Interviewer: The target is a DUF86 domain-containing protein from a Planctomycetota bacterium: MNIEEIRVKIDHLCDNLEKLAVIPQGSLAEFSSDFMHVDSAIHRLQTGIQALIDVASYVAARRGLPMARTSKDILANLERAGLLPAGSTDRFAPMLAFRNRVVHLYDRVDPGIVYRILTEERGDLRNLLDELLRLLED

The starting nanobody, numbered sequentially along its chain, is: EVQLVESGGGLVQAGGSLRLSCAASGSISSAFTVGWYRQAPGKQRVVVASIRARIIIDYSNSVKGRFTISRDNAKNTVYLQMNSLKPEDTAVYYCWLWYFGRQKYWGQGTQVTVSS

Modelled complex:
């Protein structure tokens, strides 16, 4: 994956973060009142998490870290190398679990889980992106 | 080749305000990261404020609540509004830009001196 492809993934992630912020989310009831709120949140979280994983994989490869078998191992390798703050992998683990659940299409995703990630954990996407951007700037 | 010129520095009493400006020969709206760092005499450079990927705004703990970074794409300028200035804010302030996939660019700096 080249640098220009990574730029496109970062642009898509930023667009997802902006749109996630404007989805009605004052309460679970408001969020769940329209299937388009829930569907948009699921799609944008899933594709945003994947874009972030792809950026992390690029950074890891650029820094000469070992090939990883899983998305979690990509983050663990970066953390072990001192490139991400201690605890970053564990903090992002719920996002990885959510993406894996959505990717398997046969599992129903509880709107309550989506709402919790949207309102309480979306900041972890932004924070990890910020860390990866710092590494790309170097 | 992108050139950056900082302005708006000077001498100010503690508690005062200054607004720094950074003009660029390249497009500010196309910059992926814009920011300000400062270097006090005998100390290392520290980033005080940045906007990354247009949506990620960060401040160092020492300036949170007192400094505000912004950009005006129409005027092609990055700003640093500095309020409630303290003597420890005395430093040379530099703006920088990063265009994705290229090197960082930064200016020659502008001196800010805060007297007690």
């Amino acid at each position: 994956m080249n640098i220009e492809e990574i730029r496109v993934k970062i642009d898509h992630l930023c667009d997802n973060l902006e749109k996630l912020a404007v989805i009605p989310q004052g309460s679970l009831a408001e969020f769940s009142s329209d299937f388009m709120h829930v569907d948009s949140a699921i799609h944008r979280l899933q594709t945003g998490i994947q874009a972030l994983i792809d950026v992390a994989s690029y950074v890891a490869a650029r820094r000469g870290l070992p090939m990883a078998r899983t998305s979690k191992d990509i983050l663990a390798n970066l953390e072990r190398a001192g490139l991400l703050p201690a605890g970053s992998t564990d903090r992002f683990a719920p996002m990885l679990a959510f993406r894996n659940r959505v990717v398997h299409l046969y599992d129903r995703v509880d709107p309550g889980i989506v709402y919790r990630i949207l309102t309480e954990e979306r900041g972890d996407l932004r924070n990890l992106l910020d860390e990866l951007l710092r590494l790309l700037e170097d | 080749e992108v050139q950056l010129v900082e302005s708006g520095g000077g001498l100010v009493q503690a508690g005062g305000s200054l607004r720094l400006s950074c003009a660029a020969s390249g497009s500010i709206s196309s910059a992926f990261t814009v920011g300000w760092y400062r270097q006090a005499p005998g100390k290392q450079r520290v980033v005080v404020a940045s906007i990354r990927a247009r949506i990620i705004i960060d401040y160092s703990n020492s300036v949170k609540g007192r400094f505000t970074i912004s950009r005006d794409n129409a005027k092609n300028t990055v700003y640093l509004q500095m309020n409630s200035l303290k003597p420890e804010d005395t430093a040379v302030y530099y703006c920088w830009l990063w265009y994705f996939g290229r090197q960082k660019y930064w200016g020659q700096g502008t001196q800010v001196t805060v007297s007690s």

Designer: All structures and binding effects here are predicted, not measured.

Interviewer: After R52→H in the nanobody, does binding go down?

Designer: Yes, it is predicted to fall sharply. In CDR2, R52 forms salt bridges with the target's D130 and E137 and lies against L133 and R134. With histidine, no reliable pose emerges. Shorter and mostly uncharged, it probably cannot bridge those acids. We keep the starting design.

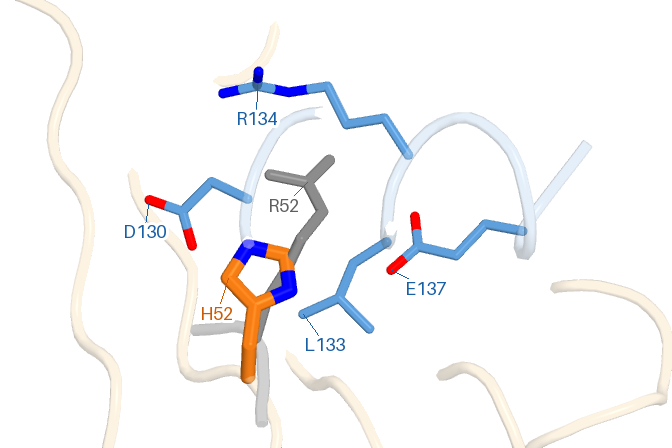
R52→H beside D130, L133, R134 and E137, with the old side chain gray, the new one orange and target residues blue. Each close-up shows one of several predicted models, with close polar atoms joined by dashes; the text counts only contacts that most of the models share.

Interviewer: Does F32→Y + I57→L + G101→V cost us any binding?

Designer: Yes, the prediction is a loss. In CDR1, Y32 keeps phenylalanine's contacts with the target's I10 and L133, adding R7 and a hydrogen bond to D11. L57 gives up a faint contact with target R126, while V101 settles against target I3. These contacts don't explain the drop, and the edits are dropped.

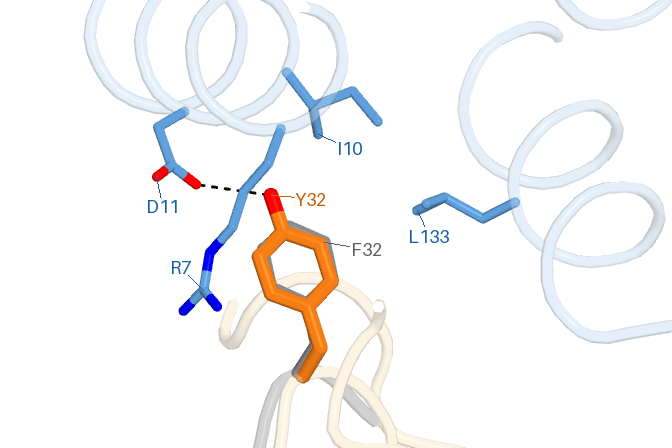
F32→Y beside target R7, I10, D11 and L133.

Interviewer: With I55→L + I57→Y + F100→D, is binding tightened or loosened?

Designer: Loosened, in the model. L55 retains the target's C14, L17 and E18, and Y57 finds no lasting contact. In CDR3, F100 covers target I3, I6, R7, I10 and L136. Aspartate trades that for a salt bridge with R7, near the like-charged E4, probably a poor exchange on a largely hydrophobic patch.

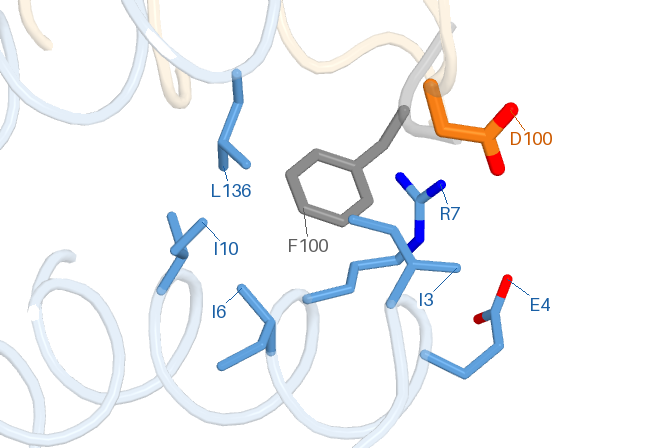
F100→D beside target I3, E4, I6, R7, I10 and L136.

Interviewer: Would F32→Y alone improve, impair or maintain binding?

Designer: It is predicted to improve it. The ring still rests on the target's I10 and L133 and now reaches R7, while the hydroxyl hydrogen-bonds to D11. Tyrosine seems to suit this border between hydrophobic and charged surface. The earlier loss therefore points to I57→L, G101→V or both. This becomes the current lead.

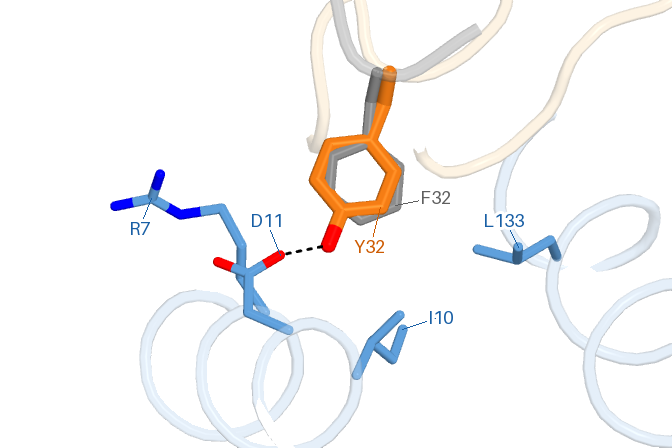
F32→Y on its own, beside target R7, I10, D11 and L133.

Interviewer: Does F100→L weaken binding?

Designer: Yes, according to the prediction. Leucine holds the target's I3 and R7 but loses I6, I10 and L136. The binder's Y32 gains a hydrogen bond to R7's backbone but leaves L133, and its K104 leaves E137. With these neighbours, leucine seems to cover the patch less well. F100 stays.

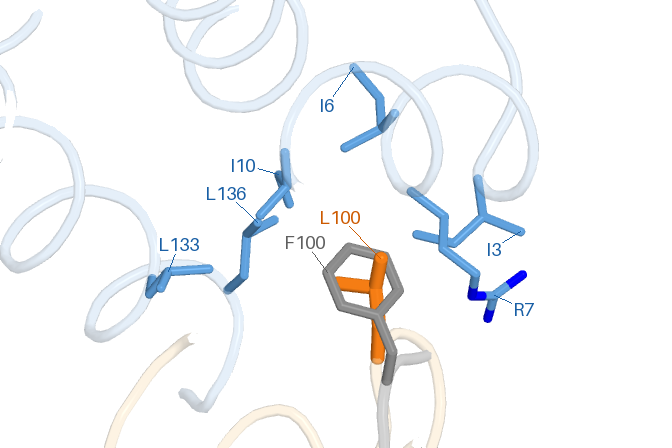
F100→L beside target I3, I6, R7, I10, L133 and L136.

Interviewer: What is the expected effect of R52→Q + I55→W + W98→K?

Designer: Much weaker binding is expected, with no dependable pose. Glutamine lacks the charge for the target's D130 and E137, tryptophan adds bulk by C14, L17 and E18, and lysine replaces a ring lying on L136 and E137. Losing R52 could be enough, but the effects aren't separated.

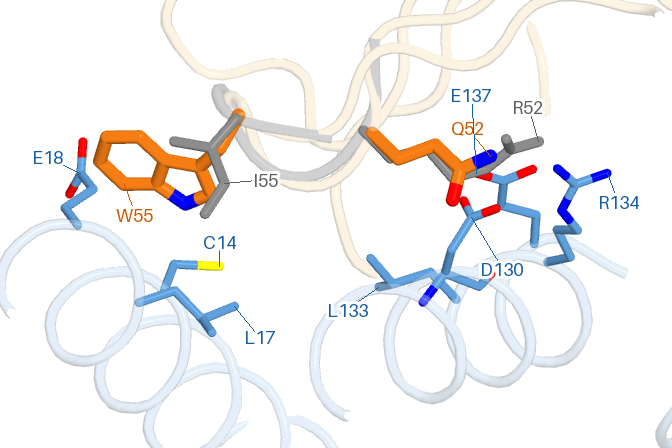
I55→W and R52→Q laid onto the earlier pose, beside target C14, L17, E18, D130, L133, R134 and E137.

Interviewer: After S30→D + Y32→I + D58→N, does binding go down?

Designer: No, it goes up in the prediction. Position 30, previously unengaged, hydrogen-bonds through its backbone to the target's R7. I32 keeps only L133. N58 gives up a salt bridge with target R126 but replaces a like-charge approach to D130 with a hydrogen bond. The binder's W96 and K104 also gain a hydrogen bond and a salt bridge, respectively, with E137. Relieved repulsion may help, though no edit can be credited alone. All three enter the current lead.

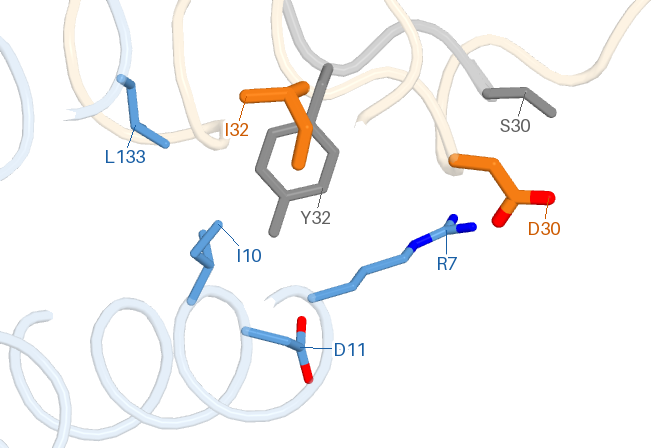
Y32→I and S30→D beside target R7, I10, D11 and L133.

Interviewer: Does A53→L + I55→L + W98→Y cost us anything?

Designer: Yes, a large loss is predicted. A53 only grazes the target, whereas leucine presses on its I10, C14, L129 and L133. L55 adds target C14, and Y98 hydrogen-bonds to L136's backbone. However, the binder's W96 and K104 lose their polar links to E137. Perhaps L53 crowds the interface, so extra contact need not mean a better fit.

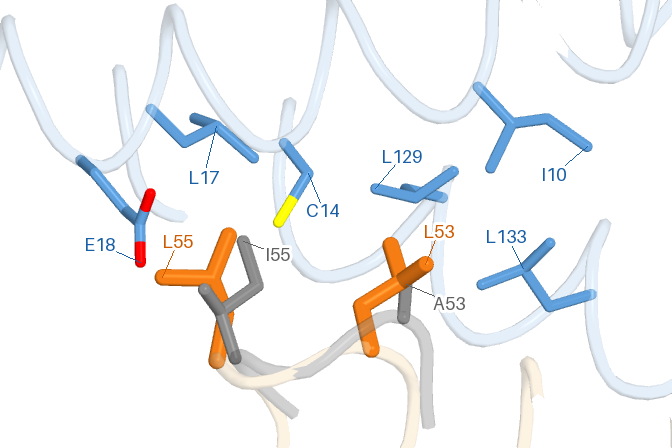
I55→L and A53→L beside target I10, C14, L17, E18, L129 and L133.

Interviewer: Is binding tightened or loosened by I32→F + R54→K + I56→F?

Designer: Seemingly neither, as modelled. F32 adds the target's R7 and I10, and F56 adds L133 to R126, L129 and D130. But K54 loses arginine's salt bridge with target E18, and the binder's W96 and K104 lose their polar links to E137. Gains and losses may cancel. The current lead stands.

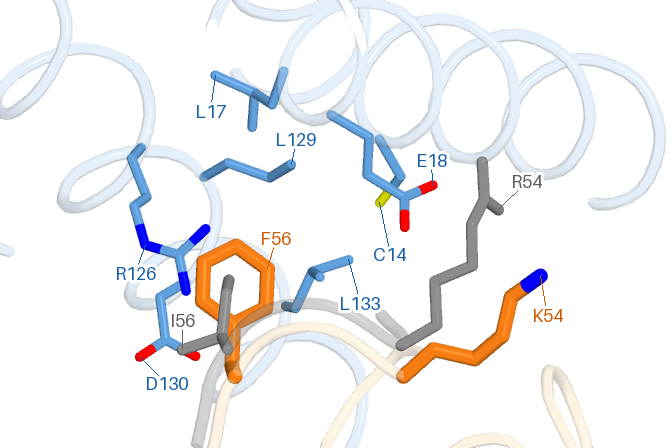
I56→F and R54→K beside target C14, L17, E18, R126, L129, D130 and L133.

Interviewer: What is your estimate for D30→S + T33→S + N58→S?

Designer: It likely impairs binding, and severely. S30 loses the backbone bond to the target's R7. S33 and S58 preserve hydrogen bonds to target E137 and D130, but S33 no longer nestles against E137, presumably for want of threonine's methyl. These modest changes only partly explain such a drop.

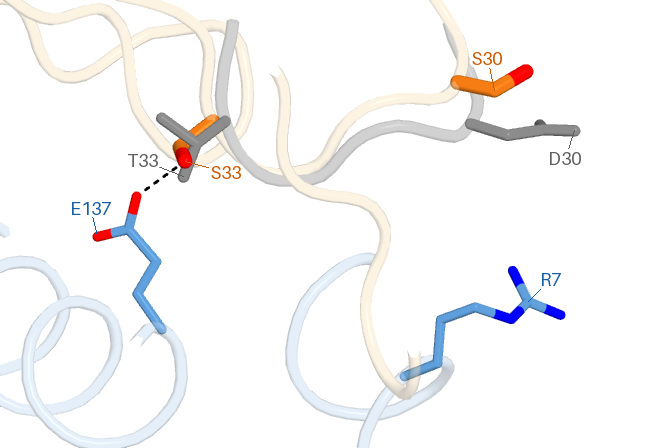
T33→S and D30→S beside target R7 and E137.

Interviewer: Does T33→E + I56→V + G101→R weaken binding?

Designer: Yes, greatly in the prediction, which yields no trustworthy pose. Glutamate would put a negative charge where T33 bonds to the target's E137, a plausible source of repulsion. Valine also shortens the side chain lying on target R126, L129 and D130, and arginine adds bulk near I3.

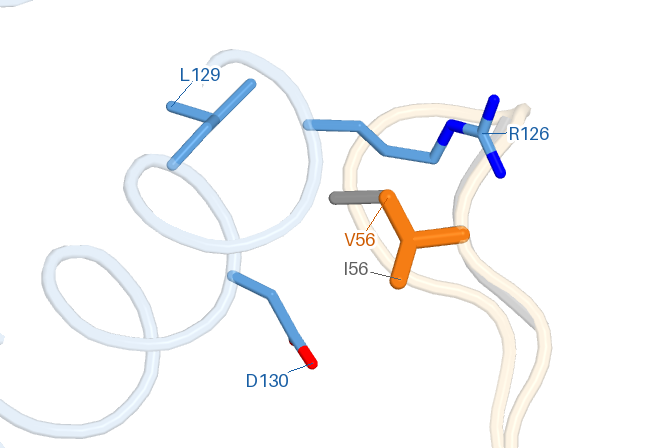
I56→V laid onto the earlier pose, beside target R126, L129 and D130.

Interviewer: What should we expect from I56→A + N58→Y + F100→M?

Designer: Greatly diminished binding is expected. A56 loses the target's R126 and L129, keeping only D130, and tyrosine forfeits N58's hydrogen bond to D130. M100 retains target I3, R7 and L136 but loses I6, I10 and the target's own Y58. Thinner packing in both loops probably contributes.

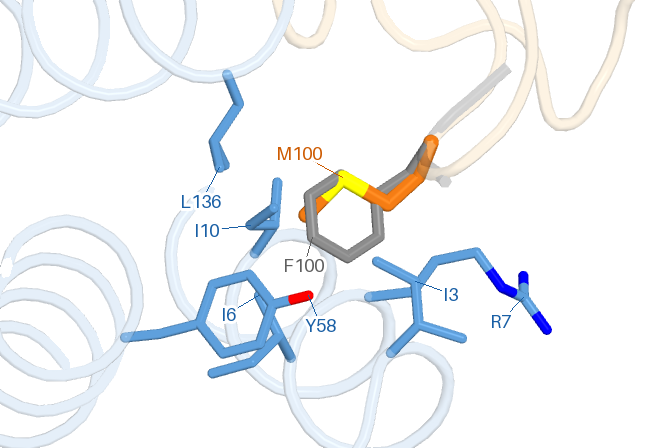
F100→M beside target I3, I6, R7, I10, Y58 and L136.

Interviewer: After R52→K + N58→W + F100→V, is binding lower?

Designer: Yes, it is computed to go down. K52 keeps the salt bridge with the target's D130 but loses E137, L133 and R134, suggesting that charge alone cannot replace arginine's broad guanidinium group. W58 loses the bond to D130, and V100 reaches only target I3.

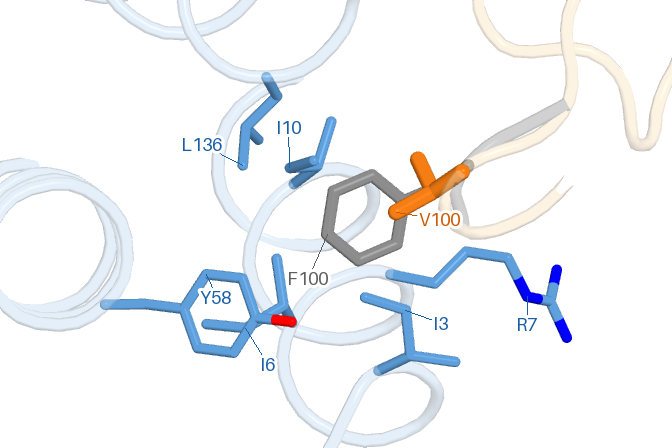
F100→V beside target I3, I6, R7, I10, Y58 and L136.

Interviewer: Do we give up any binding with T33→S + I56→V + Y99→F?

Designer: Yes, a great deal is predicted to go. S33 again keeps its hydrogen bond to the target's E137 without the snug fit, and the binder's W96 loses its bond there. V56 falls short of target L129. Position 99 has no stable target contact either way. Even single methyl groups may matter here.

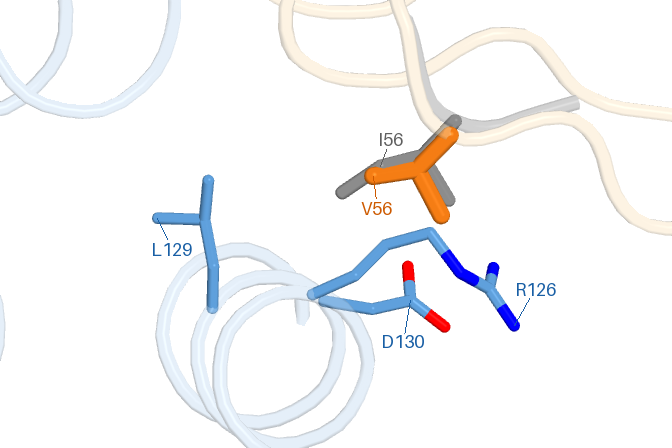
I56→V beside target R126, L129 and D130.

Interviewer: Does D30→Q + T33→R + I55→F tighten or loosen binding?

Designer: It loosens it considerably, by the look of the model. R33 gains a salt bridge with the target's E137, and F55 adds C14 and R126. But Q30 loses target R7, while the binder's I56 loses L129, and its N58 and W96 lose their hydrogen bonds. The larger side chains may dislodge their neighbours.

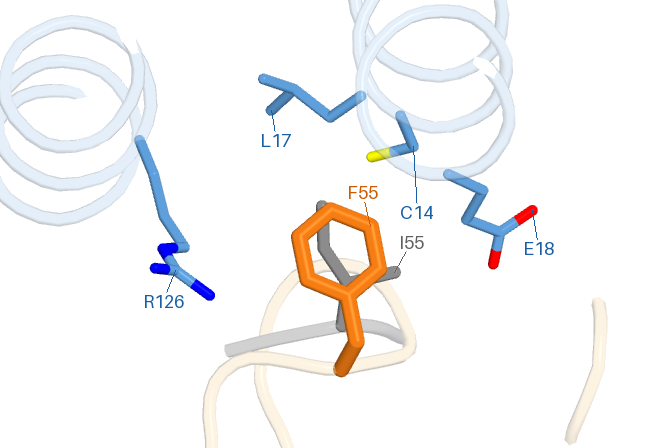
I55→F beside target C14, L17, E18 and R126.

Interviewer: Would W98→F + F100→L + G101→D improve, impair or maintain binding?

Designer: An improvement is predicted. F98 preserves contact with the target's L136 and E137. L100 covers I3, R7 and I10, less than phenylalanine did, and D101 merely grazes I3. The binder's I32 gains I10, though its W96 and K104 lose their earlier polar links to E137. F100→L alone was unfavorable in an earlier lead, so its neighbours seem to matter, but the contacts don't clearly explain the gain. This is now the current lead.

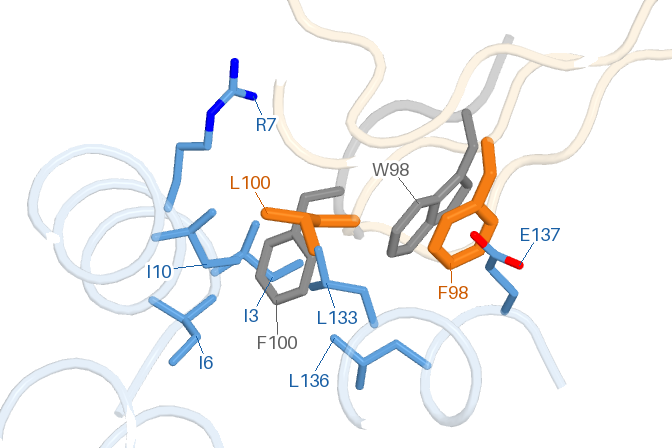
F100→L and W98→F beside target I3, I6, R7, I10, L133, L136 and E137.

Interviewer: Does S29→P + T33→I + F98→V weaken binding?

Designer: Yes, the predicted drop is steep. Proline loses S29's backbone hydrogen bond to the target's R7. I33 touches target E137 but has no hydroxyl to bond with it. V98 leaves E137 and scarcely reaches L136. Each edit removes something plausibly useful, and none is kept.

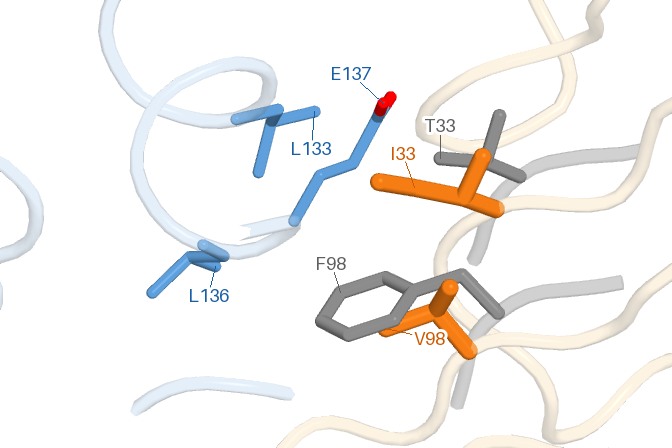
T33→I and F98→V beside target L133, L136 and E137.

Interviewer: Which candidate is best overall?

Designer: The one carrying S30→D + F32→I + D58→N + W98→F + F100→L + G101→D. It has a confidently modelled interface and is predicted to bind far better than the start. Its sequence is: EVQLVESGGGLVQAGGSLRLSCAASGSISDAITVGWYRQAPGKQRVVVASIRARIIINYSNSVKGRFTISRDNAKNTVYLQMNSLKPEDTAVYYCWLFYLDRQKYWGQGTQVTVSS

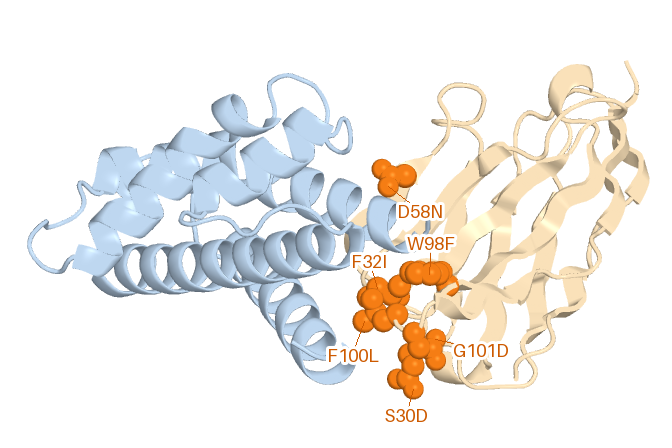
The final complex, with the target pale blue, the binder pale orange and side chains that differ from the start as orange spheres.

Interviewer: What does this target want from a binder?

Designer: The predictions favor hydrophobic cover on its helices, bordered by partners for its charged residues. The clearest case is binder R52, bridging target D130 and E137. The best design also uses the small, hydroxyl-bearing T33 at E137, R54 at E18, neutral N58 at D130, and backbone bonds from positions 29 and 30 to R7.

For packing, they favor binder I55 on target C14 and L17, at least isoleucine's bulk at 56 to reach L129, and an aromatic at 98 on L136. Position 32 accepts isoleucine or an aromatic over I10 and L133. Position 100 suits phenylalanine over I3, R7 and I10, or leucine with suitable neighbours.

They disfavor replacing R52 or T33, enlarging 53 or 55, shrinking 56, and putting aspartate or valine at 100. Apart from R52, those warnings rest on combined edits, so individual blame remains uncertain.